Side-chain changes in an antibody Fv against the replication protein A 14 kDa subunit

The site considered here on the replication protein A 14 kDa subunit poses a problem of mixed chemistry. Its strands and loops expose lysines, asparagines and hydroxyl groups among small nonpolar patches, so a binder must cover the patches while compensating the polar groups for the water they lose. Every statement about binding below derives from computed structures and outcomes, not from measurement.

The target sequence is: MFLPRTRGKKTHSQQRNMSGVFESPKPRINASMLSQHVNRPVCLTGRVEKVHPSGKSFTLTDGEGKTVSVELNDPLDEELSGIVEVVGMVSNKGAVMATAYTALREEKIPFDLELYNEALKVVHDFPQYYPFQ

The starting Fv is: VH: EVQLQESGPSLVKPSQTLSLTCSVTGDSNFIFTVSWIRKFPGNKLEYMGYIASSEFIFYHPSLKSRISITRDTSKNQYYLQLNSVTTEDTATYYCASDFDAVWGAGTTVTVSS VL: DIVLTQSPATLSVTPGDSVSLSCRASQSVENFLHWYQQKSHESPRLLIKYATTLESGIPSRFSGSGSGTDFTLSINSVETEDFGMYFCQQNYGRVDTFGGGTKLEIK

Computed backbone of the complex, before any changes:
Amino acid sequence: MFLPRTRGKKTHSQQRNMSGVFESPKPRINASMLSQHVNRPVCLTGRVEKVHPSGKSFTLTDGEGKTVSVELNDPLDEELSGIVEVVGMVSNKGAVMATAYTALREEKIPFDLELYNEALKVVHDFPQYYPFQ
Amino acid sequence: EVQLQESGPSLVKPSQTLSLTCSVTGDSNFIFTVSWIRKFPGNKLEYMGYIASSEFIFYHPSLKSRISITRDTSKNQYYLQLNSVTTEDTATYYCASDFDAVWGAGTTVTVSS
Amino acid sequence: DIVLTQSPATLSVTPGDSVSLSCRASQSVENFLHWYQQKSHESPRLLIKYATTLESGIPSRFSGSGSGTDFTLSINSVETEDFGMYFCQQNYGRVDTFGGGTKLEIK
């Protein structure tokens, strides 16, 4: 069971909205792909490295060991650690402005970020076989 | 809390290189981006560029040929170098961090013969 | 570059008045618009981020509204400490830009 969505996304449920049909799928990327997605939505998975004392930002380290800053509209209201999946817009400074995030549960079997990263590369190198992620 | 302080010469001659240092103190472990911004006489602000912890470096296109932004994380210092200055580079120079929420006090640099 | 046009250039008011400052962008910046205050001999202070979000520590008499190209900073009941320069700034485009500023001064 994934942890519930955090304060930063309390009301943002996808909403289903319906409108949501709406949008293009959010590509799954790593840090090295951020510059290609400025001002576009992305999905980024990494391990939480640091959480700012204000709770309004944190950093993720991806499967290549690169660090990305994540900014939140509302402060975190609980501790955040481990593997987290973030959905948000890429800023022009290479941060992800999160609209949602989900902590992955990896109690007994660790999430293999390096393997995940290799899968991302394959998907991006062969879009004709993997049009959506 | 994070504090930033600019340092460097207050007077530089035309055609020389302006070199400024931004020193970061306090909770420096949470510095993700350091930006350089300058304010010209007449209160016009210009974003010069930045360096991010993810190794993103950005320079304003109008300055790209003569600007360099670097850092020394072991000293918690960030550096601005602006080559071939003219009197039009006279300004108050600021560094800022925390996605431009925290600014240094600024240092005024006059470019004059 | 995205041009931010602030109006009026100068706004003269008496403490206690409520005021609105305008910032208009040459193209949409969505909500990537931020407001700063700069008093004489001080560095800029972030007031509002992402058009409407009040920065921590900023008095609630400040508020922001708008999206796209038209943005407003409102100050409800101006206090003597509020006089100074106000700048809008966008970080949507490839290059961050600032508006020309509005000077808020005592009448």

Binder residues are marked VH or VL and numbered sequentially along each chain, without an antibody numbering scheme. Each mutant is made from the incumbent, the best design so far, which is initially the starting Fv.

1. VL D96P replaces a CDR-L3 aspartate that hydrogen-bonds to target N92 and forms a salt bridge with target K93. The predicted direction of binding is downward, and the incumbent stays. The mutant cannot be placed reliably on the target. Proline lacks the carboxylate behind both interactions, which probably explains the loss, although it may also distort the loop.

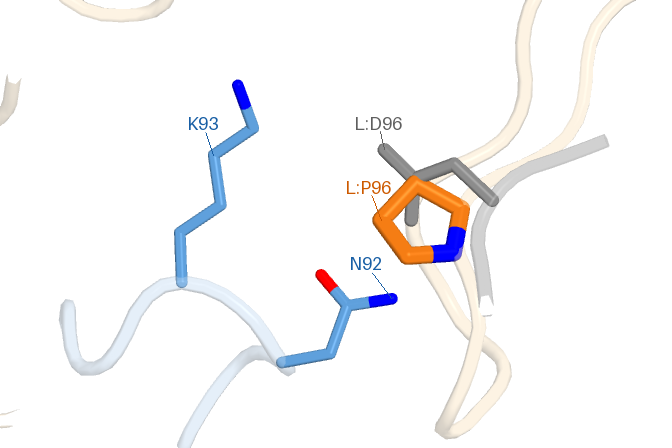
VL D96P beside target N92 and K93, with the old side chain gray, the new one orange and target residues blue. Dashes in these pictures mark polar contacts in a single prediction; a bond that most other predictions lack is treated as absent in the text.

2. VH S35R and Y50K are combined with VL G93N and R94K. In CDR-H2, VH Y50 lies against target K93 and hydrogen-bonds to the target N92 backbone. The VL G93 backbone also bonds to target N92, while VH S35 and VL R94 graze target K93 and N92, respectively. The set seems to hurt predicted binding and is dropped. Its contacts are uncertain; added positive charge near target K93 is a plausible cause, but no change is isolated.

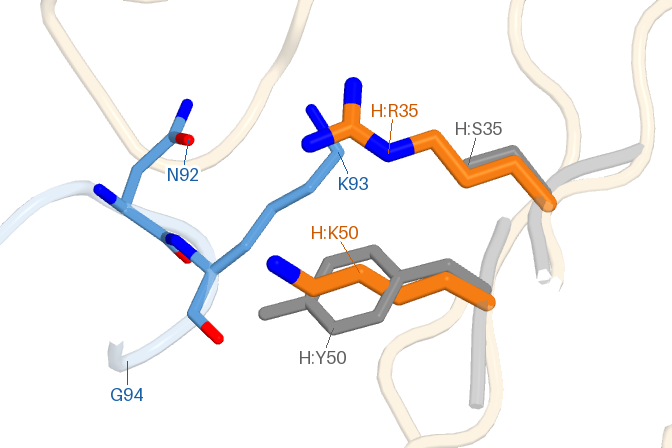
VH Y50K and S35R, overlaid on the earlier design's pose, with target N92, K93 and G94.

3. Consider VH A52Y and S54H, at small CDR-H2 residues that only brush target K93 and T67, respectively. Together they tend to worsen modelled binding, and neither is kept. No dependable arrangement of the complex emerges, so crowding by the two new rings remains a conjecture.

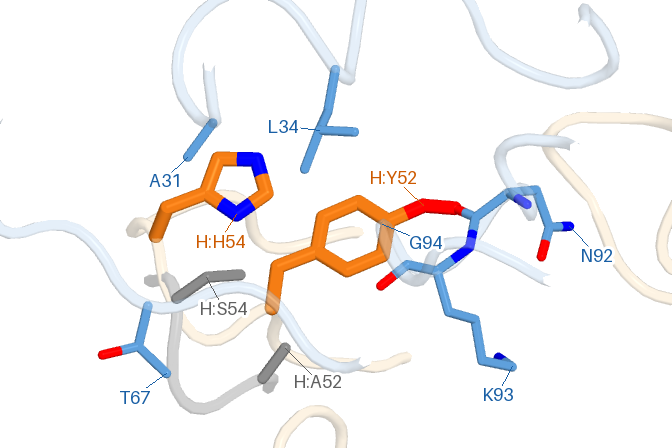
VH A52Y and S54H with target residues including L34, T67 and K93.

4. VH Y50I alone removes the tyrosine that meets target K93 and the backbone of target N92. Computed binding moves downward, so tyrosine stays. The new contacts cannot be assigned with confidence. Isoleucine offers neither a hydroxyl nor a flat face for the lysine chain, suggesting that hydrophobicity is insufficient here.

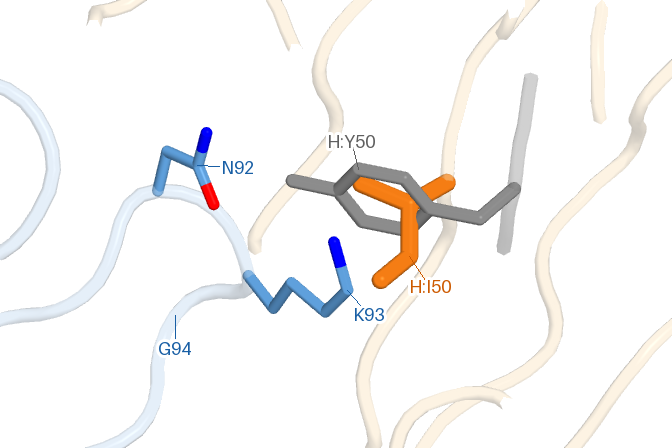
VH Y50I beside target N92, K93 and G94.

5. VH Y50W and S54T accompany VL F32I and Y92N. Beforehand, VH Y50 engages target N92 and K93, VH S54 grazes target T67, VL F32 covers target M97, and VL Y92 rests on target N39, bonding to it through its backbone. The combination seems not to matter for predicted binding and is not adopted. VH W50 loses the hydrogen bond but lies against target N92 and K93, and VH F99 also reaches that lysine. VH T54 remains peripheral, VL I32 meets target N39, and VL N92 adds a hydrogen bond to it. Another aromatic ring may therefore serve at VH 50, though the other changes could mask a cost.

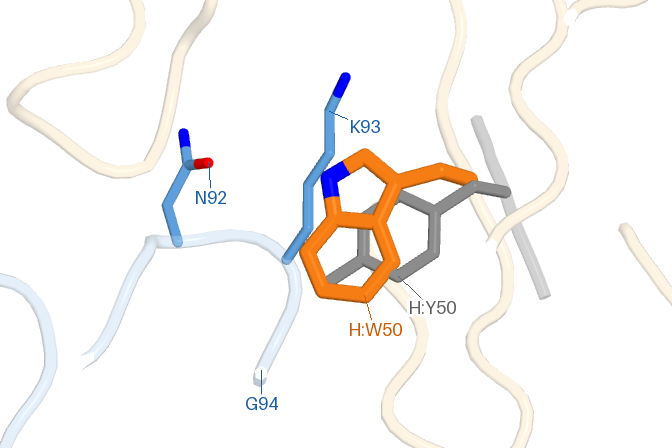
VH Y50W beside target N92, K93 and G94.

6. Consider VH F30G and F32H with VL R94N and V95P. In CDR-H1, VH F30 covers target K50, H52 and P53, and VH F32 covers target T59 and S69; VL R94 skims target N92, and VL V95 has no stable contact. The set tends to leave modelled binding alone and is discarded. Both VH positions keep only glancing contacts, VL N94 hydrogen-bonds to target N92, and VL P95 stays unengaged. Gains elsewhere, including VH D27 against target P53 and a bond from VH S53 to target S69, may offset the lost packing.

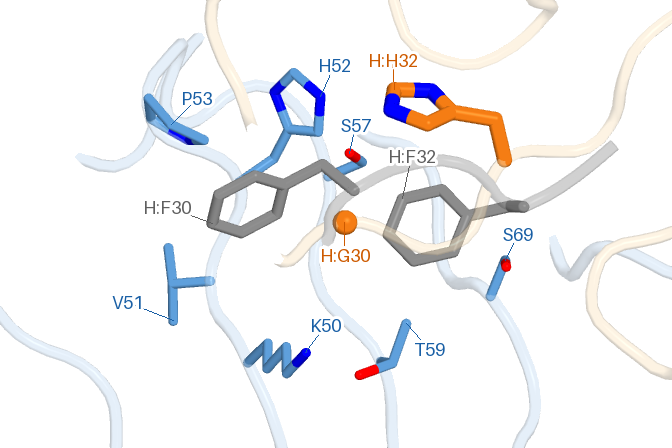
VH F30G and F32H with target residues including K50, H52, P53, T59 and S69.

7. VH F99M and VL F32P remove a CDR-H3 ring lying on target S69 and A95 and a CDR-L1 ring lying on target M97. Predicted binding moves in neither direction, and the incumbent stands. The methionine merely grazes target E71 and the proline has no lasting contact, suggesting that neither ring is essential in this background.

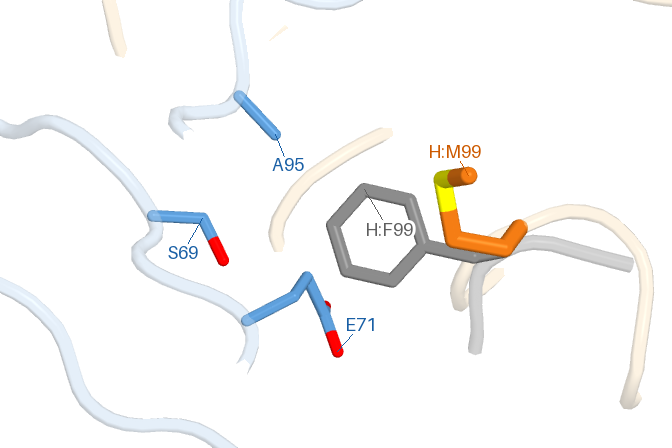
VH F99M beside target S69, E71 and A95.

8. VL N91V alters a CDR-L3 residue whose backbone hydrogen-bonds to target N92. It seems to help predicted binding greatly, and this mutant becomes the incumbent. Valine keeps the same bond, while packing is lost between VH F56 and target S35 and between VH F99 and target A95. These contacts do not explain the gain; possibly the branched side chain steadies the loop.

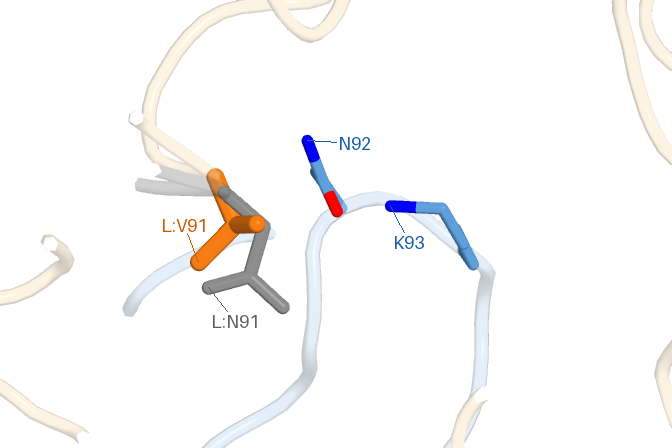
VL N91V beside target N92 and K93.

9. Consider VL K49Q, at a framework lysine that only skims target N73 in the incumbent. It tends to worsen computed binding, and lysine is retained. Glutamine makes no persistent contact. So faint a lost contact hardly accounts for the result, and a longer-range effect of removing the charge is one possibility.

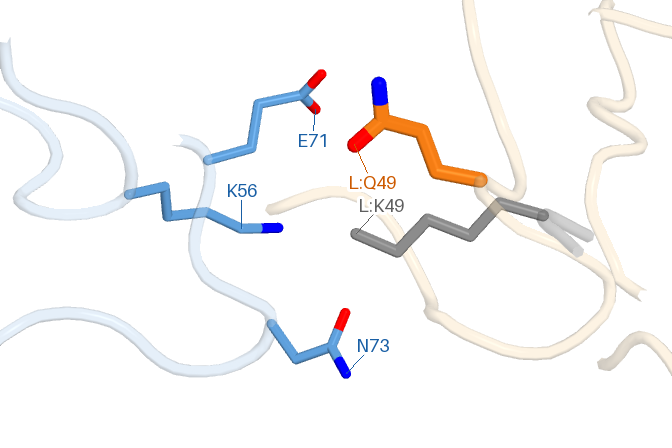
VL K49Q with target K56, E71 and N73.

10. VH F30D is paired with VL E30L. VH F30 now spreads across target K50, V51, H52, S57 and F58, whereas VL E30 has no regular partner on the target. The expected direction of binding is downward, and the pair is dropped. The aspartate just reaches target H52, the leucine stays unengaged, and VH F99 gains packing against target S69. Loss of the ring's broad contact is the likeliest cause, though the changes are not separated.

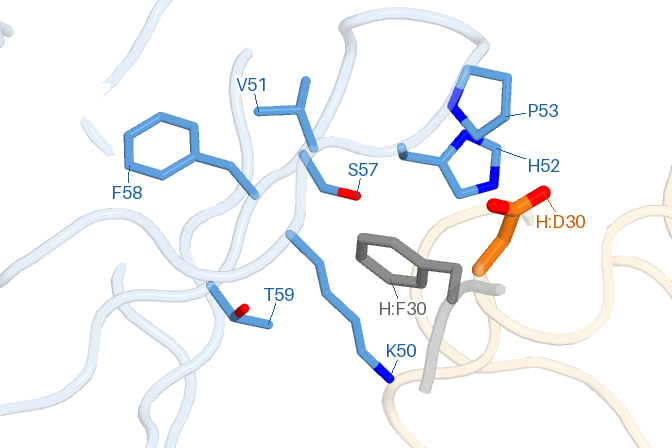
VH F30D with target residues including K50, V51, H52, S57 and F58.

11. VH F30I, on its own, replaces the same ring spanning target K50, V51, H52, S57 and F58. It seems to hurt modelled binding, so phenylalanine stays. Isoleucine reaches only target K50 and H52, which suggests that breadth of coverage matters. Glycine is tolerated in mutant 6, but alongside other changes and in a background where the ring covers less.

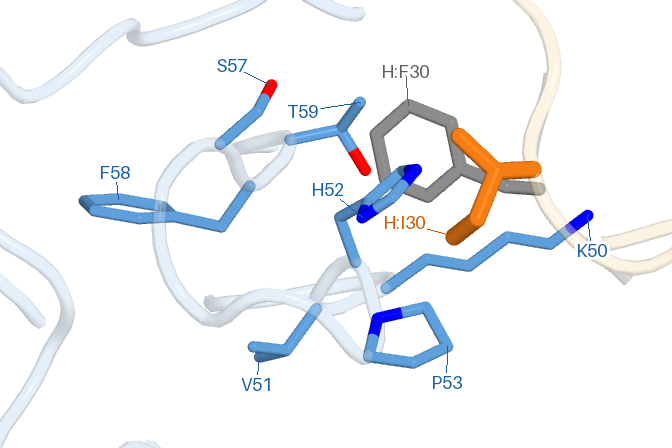
VH F30I with target residues including K50, V51, H52, S57 and F58.

12. Consider VH Y50R and VL F32V, whose original rings rest on target K93 and N39, respectively. The pair tends to worsen predicted binding severely and is rejected. No trustworthy geometry is available. Arginine may repel target K93, consistent with the decline of every mutant lacking an aromatic VH 50, but the valine's share is unknown.

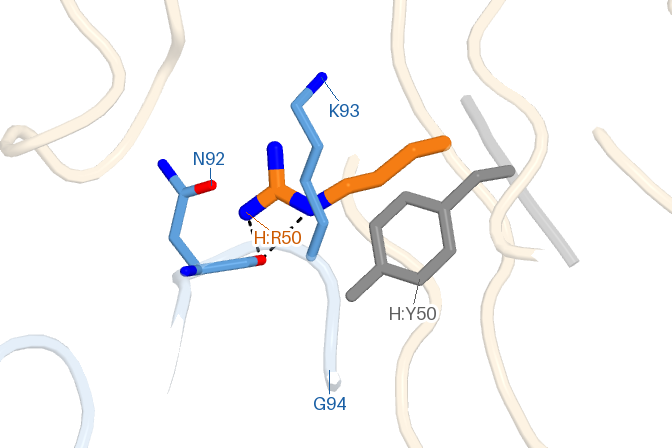
VH Y50R beside target N92, K93 and G94.

13. VH F56W and A101G alter CDR-H2 and CDR-H3 residues that lack stable target contacts in the incumbent. Computed binding moves upward, and both changes are carried forward. Tryptophan spans target L34, S35, V38, K93 and G94, while glycine remains unengaged. The Fv also shifts: VH D98 forms a salt bridge with target K93, VH F99 meets target K56, and VH D100 hydrogen-bonds to target H52. The larger ring plausibly fills this partly nonpolar patch, although a more flexible CDR-H3 may contribute.

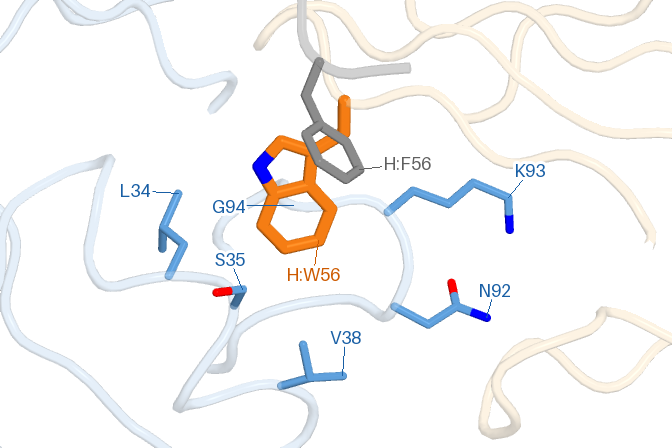
VH F56W with target L34, S35, V38, N92, K93 and G94.

14. VH F32H, T33A, S53I and S54E are made together. VH F32 grazes target H52, VH T33 rests on target K93, VH S53 hydrogen-bonds to target S69, and VH S54 brushes target T67. The set seems to help predicted binding and gives a new incumbent. VH H32 lies against target S69 and A95 and hydrogen-bonds to target S69 and the K93 backbone, while VH A33 loses contact. VH I53 meets target T67, and VH E54 lies along target K66 and T67, bonding to the latter's backbone. Closer engagement of this strand may be responsible, as may relief of a like-charge approach between VH D98 and target E71. No single change can be credited, and VH F32H also occurs in the neutral mutant 6.

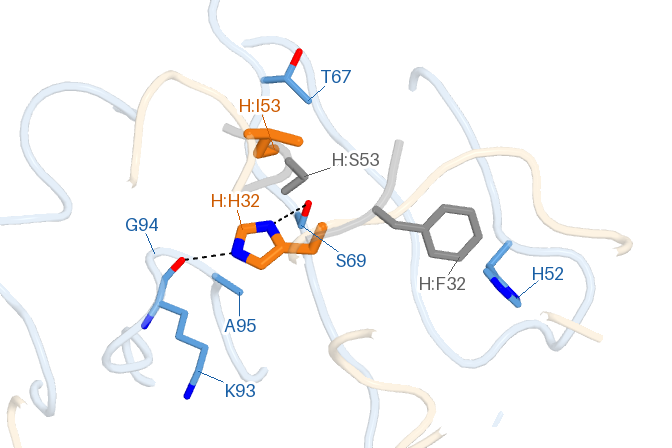
VH F32H and S53I with target H52, T67, S69, K93, G94 and A95.

The best design overall, predicted to bind far better than the start and modelled with a confident interface, carries VL N91V and VH F32H, T33A, S53I, S54E, F56W and A101G: VH: EVQLQESGPSLVKPSQTLSLTCSVTGDSNFIHAVSWIRKFPGNKLEYMGYIAIEEWIFYHPSLKSRISITRDTSKNQYYLQLNSVTTEDTATYYCASDFDGVWGAGTTVTVSS VL: DIVLTQSPATLSVTPGDSVSLSCRASQSVENFLHWYQQKSHESPRLLIKYATTLESGIPSRFSGSGSGTDFTLSINSVETEDFGMYFCQQVYGRVDTFGGGTKLEIK

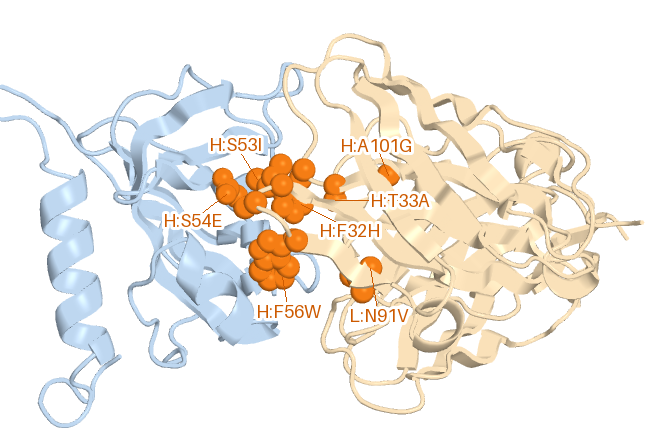
The whole final complex, with the target pale blue, the binder pale orange and side chains that differ from the start as orange spheres.

The predictions favor a binder organized around target N92 and K93, with an aromatic ring at VH 50, a carboxylate at VL 96 and backbone hydrogen bonds from CDR-L3. Valine at VL 91 gives the one large gain traceable to a single change, for reasons the contacts leave open. Around this center, they favor phenylalanine at VH 30 over target K50, H52 and F58, and lysine at VL 49, which in the final model pairs with target E71. With support only from combined changes, they also favor tryptophan at VH 56 against target L34 and S35, and histidine, isoleucine and glutamate at VH 32, 53 and 54 along target K66 to S69. They disfavor proline at VL 96, aliphatic or positively charged residues at VH 50, paired bulky rings at VH 52 and 54, and a smaller side chain at VH 30 once its ring is broadly engaged.